# A minibinder for a probable chorismate pyruvate-lyase

The target was a probable chorismate pyruvate-lyase from Spartinivicinus.

Target sequence: MSALSIFETAQWQPHLNIPTPWHDWLTFTGSLSQRLQDTFQSLSVKLISQQWQPALLSEQKLLGIPKQQSAFVREVILCACQQPVIYARTVIPAFTGLLSCRPLLSLDTEPLGKLLFTHASSKRNPNFQYAHFSHEQLQTLPIPSTITHSTINQDCWGRQSVFIINQRQLAVSELFLPTIFSLQQLT

Starting binder: MKSKFSAEEKKLALTVIFAAVNGEDFDGKKFDSPDEVVEFLAERLGYTEDEVNELFDYIFLDI

Predicted starting complex, target first:
Amino acid sequence: MSALSIFETAQWQPHLNIPTPWHDWLTFTGSLSQRLQDTFQSLSVKLISQQWQPALLSEQKLLGIPKQQSAFVREVILCACQQPVIYARTVIPAFTGLLSCRPLLSLDTEPLGKLLFTHASSKRNPNFQYAHFSHEQLQTLPIPSTITHSTINQDCWGRQSVFIINQRQLAVSELFLPTIFSLQQLT
Amino acid sequence: MKSKFSAEEKKLALTVIFAAVNGEDFDGKKFDSPDEVVEFLAERLGYTEDEVNELFDYIFLDI
Repeated sequence: MSALSIFETAQWQPHLNIPTPWHDWLTFTGSLSQRLQDTFQSLSVKLISQQWQPALLSEQKLLGIPKQQSAFVREVILCACQQPVIYARTVIPAFTGLLSCRPLLSLDTEPLGKLLFTHASSKRNPNFQYAHFSHEQLQTLPIPSTITHSTINQDCWGRQSVFIINQRQLAVSELFLPTIFSLQQLT
Repeated sequence: MKSKFSAEEKKLALTVIFAAVNGEDFDGKKFDSPDEVVEFLAERLGYTEDEVNELFDYIFLDI
């Protein structure tokens, strides 16, 4: 039986021994997409799924959200040189904080937009958590058949972090794939 | 990849996504799925749905 998401089985830890060469990528705190573009001069994104659904247990704990609350969930594959290098999951929960705009703004959408855009842009929190993924777990990774790739027969590592965008927390989970290293040797 | 989408376009997309996930209207529209958000933004911004999904990538993946 396969899990609903590869990240459902993840054992997230703030401190994990991550081997070279994985460590350099997993601990990078800058723009990952910019680094991929700079390294490979190639970056594309393939949408895997985009749904309203409950967050995973780890994400509920990370974000402090109720078990049954739906979230916007987006899963993508980042590709370099047309090969999959990162599988990413973004989770945006409903806003439940002290600042509620619903009663006053449901009658006029412009005040809601104004309130949401009065603050500074987003920033990733650099306190990552990390997980190890066995190659057996990776056999169920939903890579579309339209992406040519080798069978993953080695273990991988992933990271999870919080973004804050316009005073809202969201979770990003990233599984790094071995192709990133074989492509890097060719550059 | 830098500057392909304006700050205003990103802010509109976030506003609509946040309203949709909270079950709130935006401009008299309620959204039953993320696909409806994409369709709405495509029409509003004059983009294809692929371009709207790319806009989401610029927002959420720090692209």

All structures and binding outcomes here were computed, and none was measured.

## Helix 1, the central loop and the tail

The first variant changed V to L at position 21 and F to I at position 60. Binder V21 had nestled among target W52, A71, F72, P93 and A94, and F60 against target T90, I92 and L170. It was predicted to bind far worse, leaving the starting design as the current lead. No reliable pose emerged; leucine may have crowded a snug site, or isoleucine underfilled the ring's space.

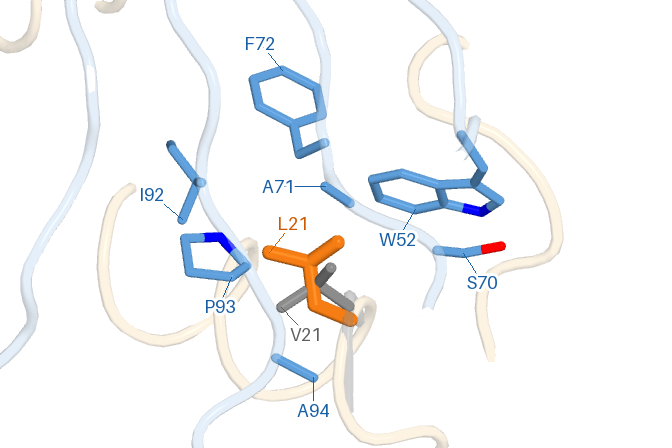
V to L at position 21, overlaid on the earlier pose near target W52, F72 and P93, with the old side chain gray, the new orange and target residues blue. In every panel, a dashed line is a polar contact in that particular model; the text follows the consensus of the predictions, so the two can differ.

Next came S to V at position 33, L to T at 61 and I to L at 63. Binder S33 had grazed target W52, L61 had contacted target V45, V76 and L78, and I63's backbone had hydrogen-bonded to target S33. These changes were predicted to be severely damaging. The pose was uncertain, but polar threonine plausibly suited that hydrophobic patch poorly.

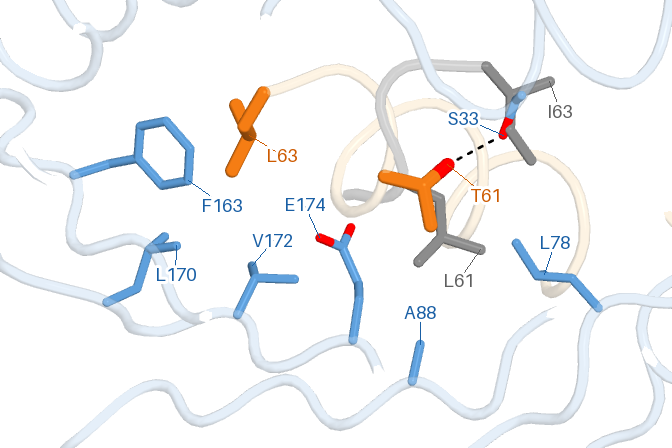
L to T at position 61 and I to L at 63, near target S33, L78 and F163.

Changing E to L at position 24 and D to N at 27 altered loop residues without lasting target contacts. Binding was predicted to be worse. Neither replacement gained a partner, so the contacts offered no explanation.

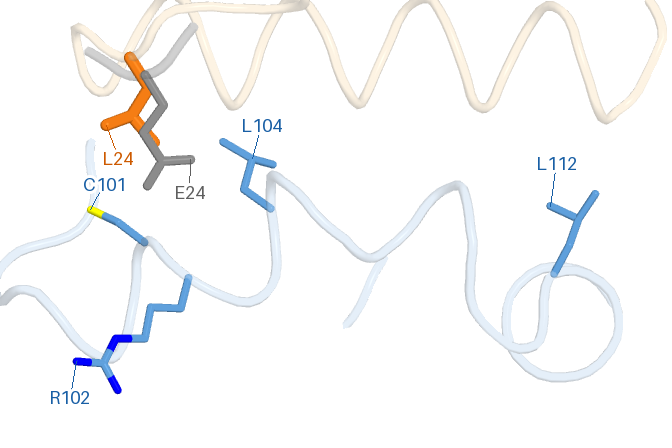
E to L at position 24, near target R102 and L104.

Another variant combined A to E at position 20, E to R at 24, F to I at 31 and D to E at 32. Target W52 had supported A20, brushed F31 and hydrogen-bonded to D32's backbone; E24 was free. The combination was predicted to destabilize the complex greatly. No dependable pose remained, perhaps because charged glutamate fitted badly against the tryptophan.

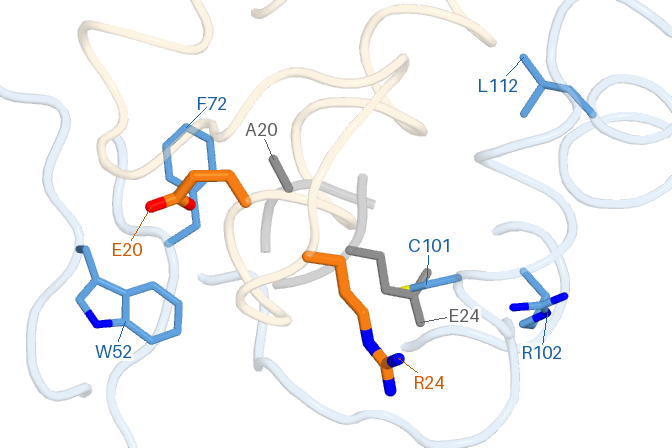
E to R at position 24 and A to E at 20, near target W52 and R102.

The tail received L to A at position 61 and I to A at 63, replacing the residues on the target's V45 patch and S33. Much worse binding was predicted, with no trustworthy pose. Alanine probably buried too little hydrophobic surface.

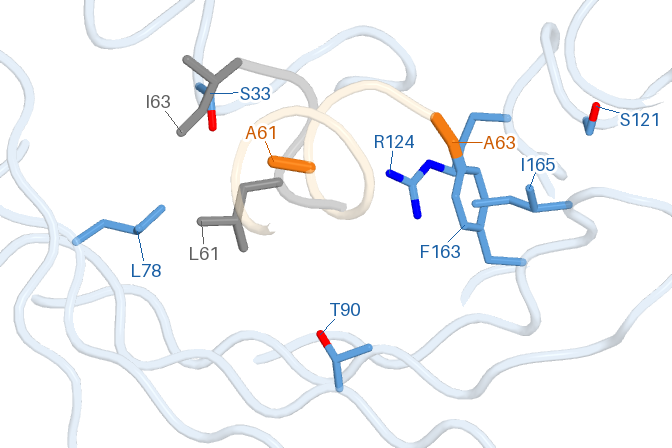
L to A at position 61 and I to A at 63, near target S33, L78 and F163.

S to A at position 33, beside target W52, was paired with I to V at 63, against target S33. The pair was predicted to be damaging. A33 still grazed the tryptophan, but V63 lost its hold, suggesting that the tail benefited from a longer side chain.

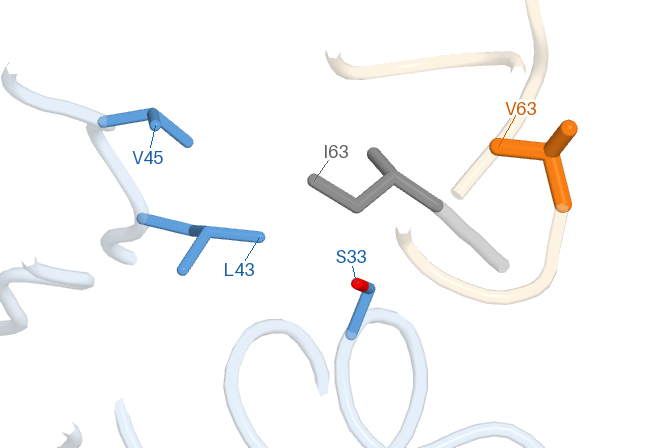
I to V at position 63, near target S33, L43 and V45.

## The face toward target W52 and F72

The next variant carried I to Y at position 17, D to N at 27, S to L at 33 and P to N at 34. I17 and P34 had both met target F72, with P34 also covering target Q50, Q51 and W52; the others touched little. It was predicted to bind much worse and could not be placed reliably. Tyrosine's bulk or the loss of proline's compact ring may have spoiled the fit.

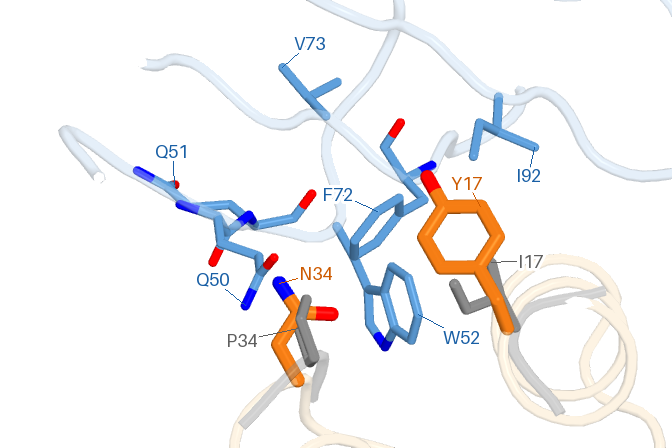
P to N at position 34 and I to Y at 17, overlaid on the earlier pose near target W52 and F72.

T to V at position 15, D to L at 27 and V to Y at 37 followed. Only V37 had touched the target, lightly, at W52. The set was predicted to be highly damaging and yielded no credible pose. The sparse original contacts did not explain this.

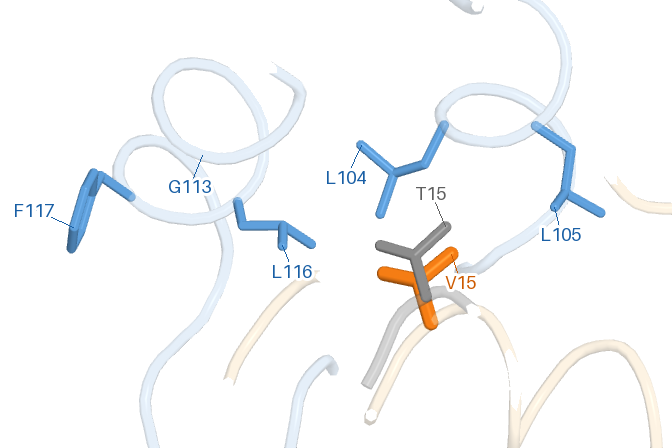
T to V at position 15, near target L104, L105 and L116.

F to V at position 31 accompanied F to Y at 56. F31 had skimmed target W52, while F56 lay against target Q50, F72 and R74. This variant was predicted to bind worse. The binder shifted, V31 lost contact and Y56 kept only target R74. Binder N53 also lost its hydrogen bond to target Q50, so the cost may have been spread across the interface.

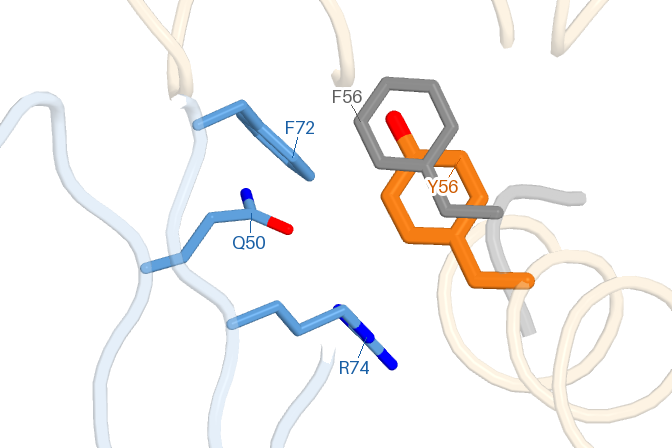
F to Y at position 56, near target Q50, F72 and R74.

S to Y at position 33 and F to T at 56 again altered the residues beside target W52 and F72. Together they were predicted to destabilize the complex severely. With the pose unresolved, crowding by tyrosine and lost packing at threonine were both possible causes.

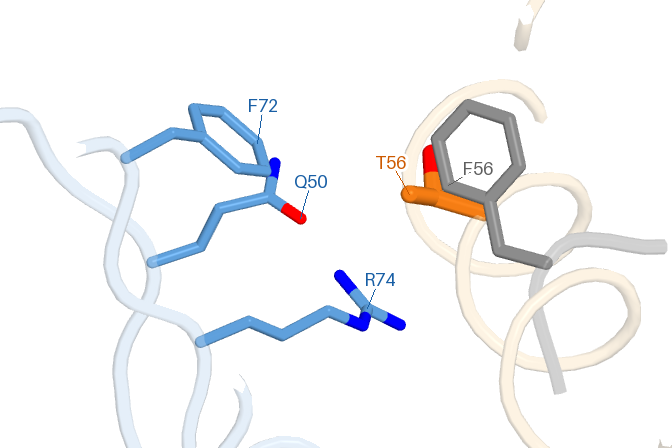
F to T at position 56, near target Q50, F72 and R74.

## Helices 1 and 3 and the target arginines

K to F at position 2 came with N to Q at 53. K2 had brushed target Q34, and N53 had hydrogen-bonded to target Q50 and R74. The variant was predicted to bind better and became the current lead. F2 found no steady partner, whereas Q53 kept the bonds to R74 and reached target L47. Glutamine's extra length may have helped, though it was not tested alone.

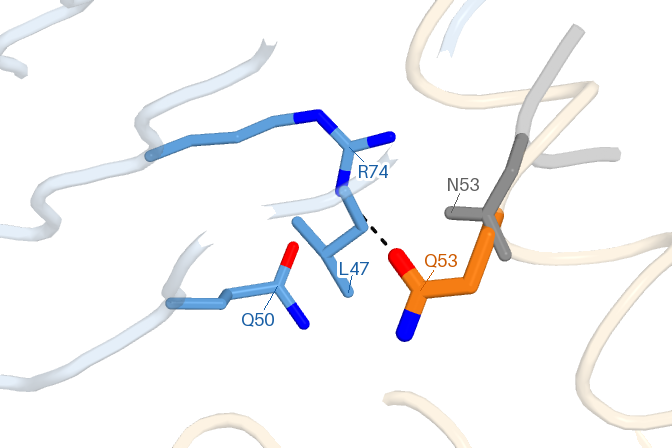
N to Q at position 53, near target L47, Q50 and R74.

Next were K to I at position 11, previously without steady contact, and F to L at 56, previously against target Q50, F72 and R74. Far worse binding was predicted, and neither change was kept. I11 reached target L116 and H119, while L56 retained only R74. The new packing may not have offset the loss in this setting.

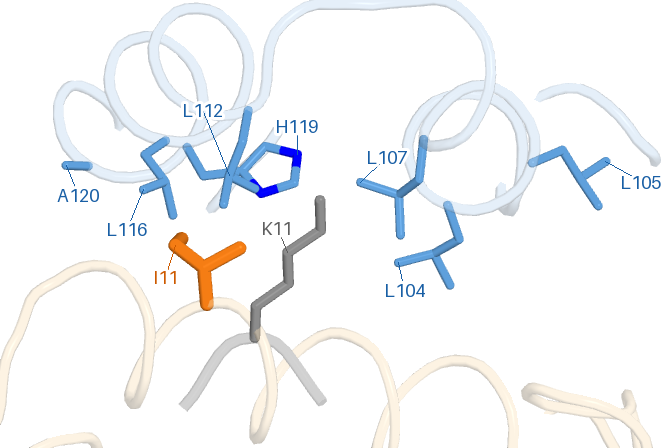
K to I at position 11, near target L105, L116 and H119.

K to I at position 11 was then combined with N to D at 22 and D to N at 57. K11 was free, N22 had hydrogen-bonded to target F95's backbone, and D57 had formed a salt bridge with target R74. The trio was predicted to be advantageous and joined the current lead. I11 settled against target L105, G113 and L116. D22 kept its hydrogen bond and added a salt bridge to target R168, while N57 held R74 through a hydrogen bond. Added hydrophobic burial and the new charge pair plausibly shared the credit.

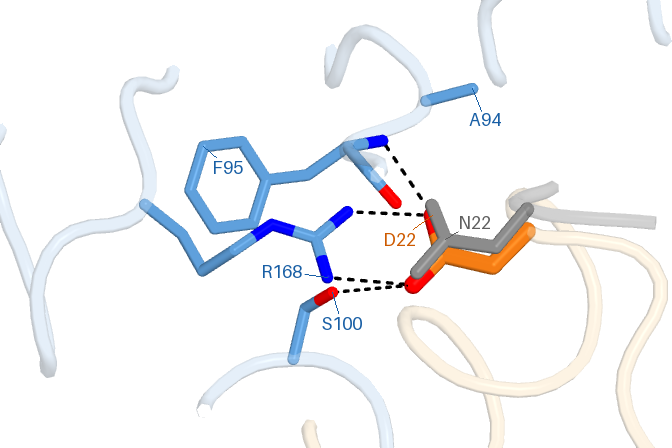
N to D at position 22, near target F95 and R168.

## The interface edges

The following variant had E to I at position 24, F to M at 26, F to I at 31 and D to V at 62. The first three residues had touched little, but D62 had hydrogen-bonded to target S31, L32 and S33. These changes were predicted to destabilize the complex greatly and were dropped. M26 reached target L107 and V62 met target F163, but the binder shifted, pulling V21 and D32 off target W52. Losing the polar anchor may have contributed.

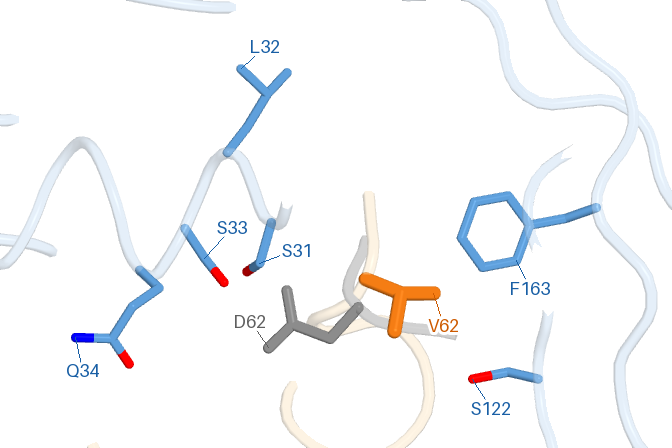
D to V at position 62, near target S31, S33 and F163.

A to G at position 13, F to M at 31 and E to K at 43 replaced residues whose only contact was F31 grazing target W52. They were predicted to be tolerated, with binding about unchanged, and the current lead stayed. None of the replacements engaged the target, which probably explained the indifference.

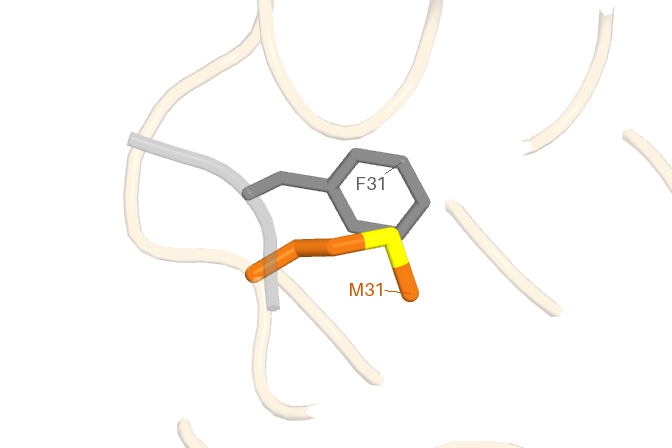
F to M at position 31, with no target residue close enough to draw.

Then came A to I at position 7, F to G at 18 and F to W at 56. A7 had brushed target F117, F18 had rested on target I92, L104 and R168, and F56 on target R74. The variant was predicted to bind far worse and lacked a reliable pose. Glycine likely left a cavity and weakened helix 1, though tryptophan's bulk could also have mattered.

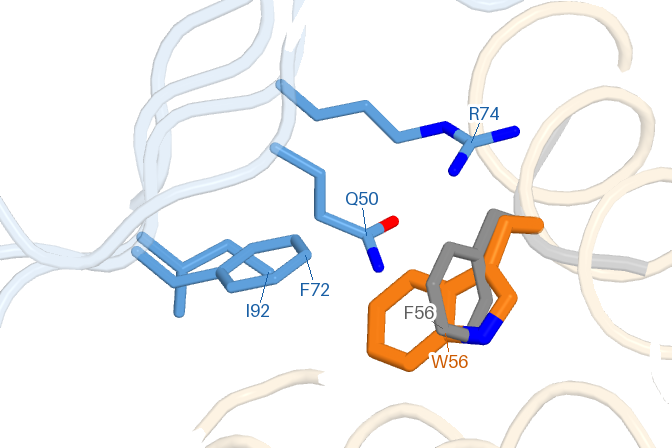
F to W at position 56, near target F72, R74 and I92.

A further variant combined A to G at position 13, D to Q at 35, F to L at 56 and Y to E at 58. A13 was free, while D35 had grazed target Q50, F56 had touched target R74, and Y58 target S33. It was predicted to stabilize the complex and became the current lead. The replacements hardly touched the target, and Q53 and D62 lost hydrogen bonds. However, L12 gained target L107 and L61 gained packing and a backbone hydrogen bond with target S33. The benefit was probably indirect, and leucine at 56 appeared to depend on context.

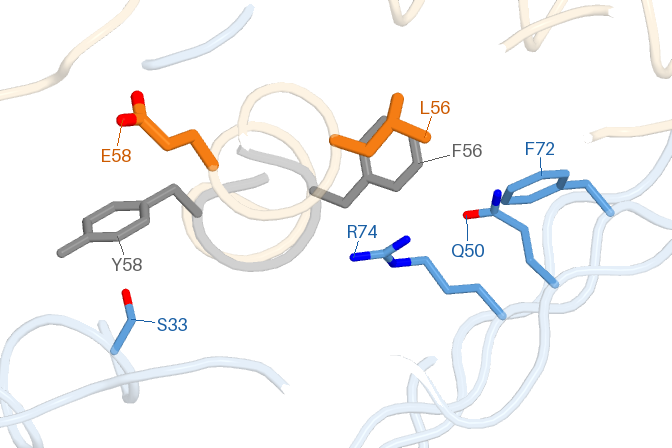
F to L at position 56 and Y to E at 58, near target S33, Q50 and R74.

K to L at position 10, E to P at 24 and S to I at 33 came next. K10 had leaned on target F117, E24 now formed a salt bridge with target R102, and binder S33 skimmed target W52. The changes were predicted to be severely damaging and were discarded. No convincing pose emerged; proline would remove the charge pair and might distort the loop.

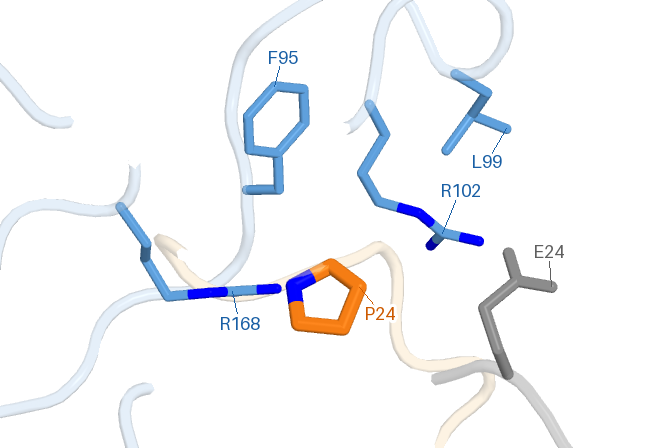
E to P at position 24, overlaid on the earlier pose near target R102 and R168.

## The whole interface

The best design retained F2, I11, G13, D22, Q35, Q53, L56, N57 and E58. It was predicted to bind far better than the start, with a confidently modelled interface.

Final binder: MFSKFSAEEKILGLTVIFAAVDGEDFDGKKFDSPQEVVEFLAERLGYTEDEVQELLNEIFLDI

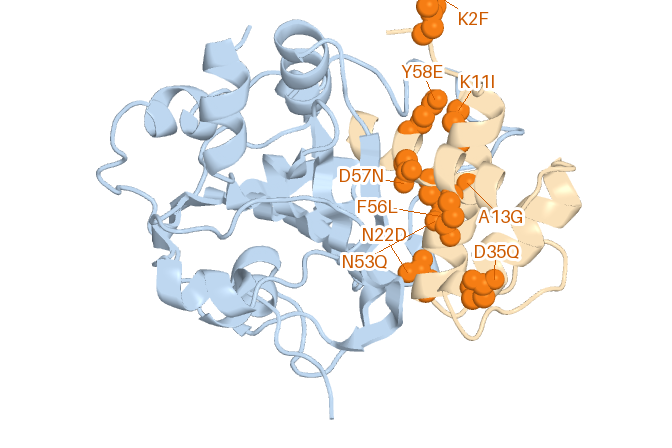
The final complex, with the target pale blue, the binder pale orange and changed side chains as orange spheres.

The predictions favored compact, nonpolar binder residues A20, V21 and P34 around target W52, with I17 against neighboring F72. They favored aromatic F18 and F60 over target I92, and aliphatic I11 among target L105, L107, L112 and L116. In the tail, L61 covered target V45 and L78, and I63 reached target F163 and I165. Polar partners completed the fit: acidic D22 and E24 near target R168 and R102, and hydrogen-bonding N57 at target R74.

The predictions argued against shrinking F18, L61 or I63, adding bulk or charge against target W52, or making positions 24 and 62 hydrophobic. Every variant replacing binder S33 also fared worse. Because changes always came in groups, these preferences remained inferences.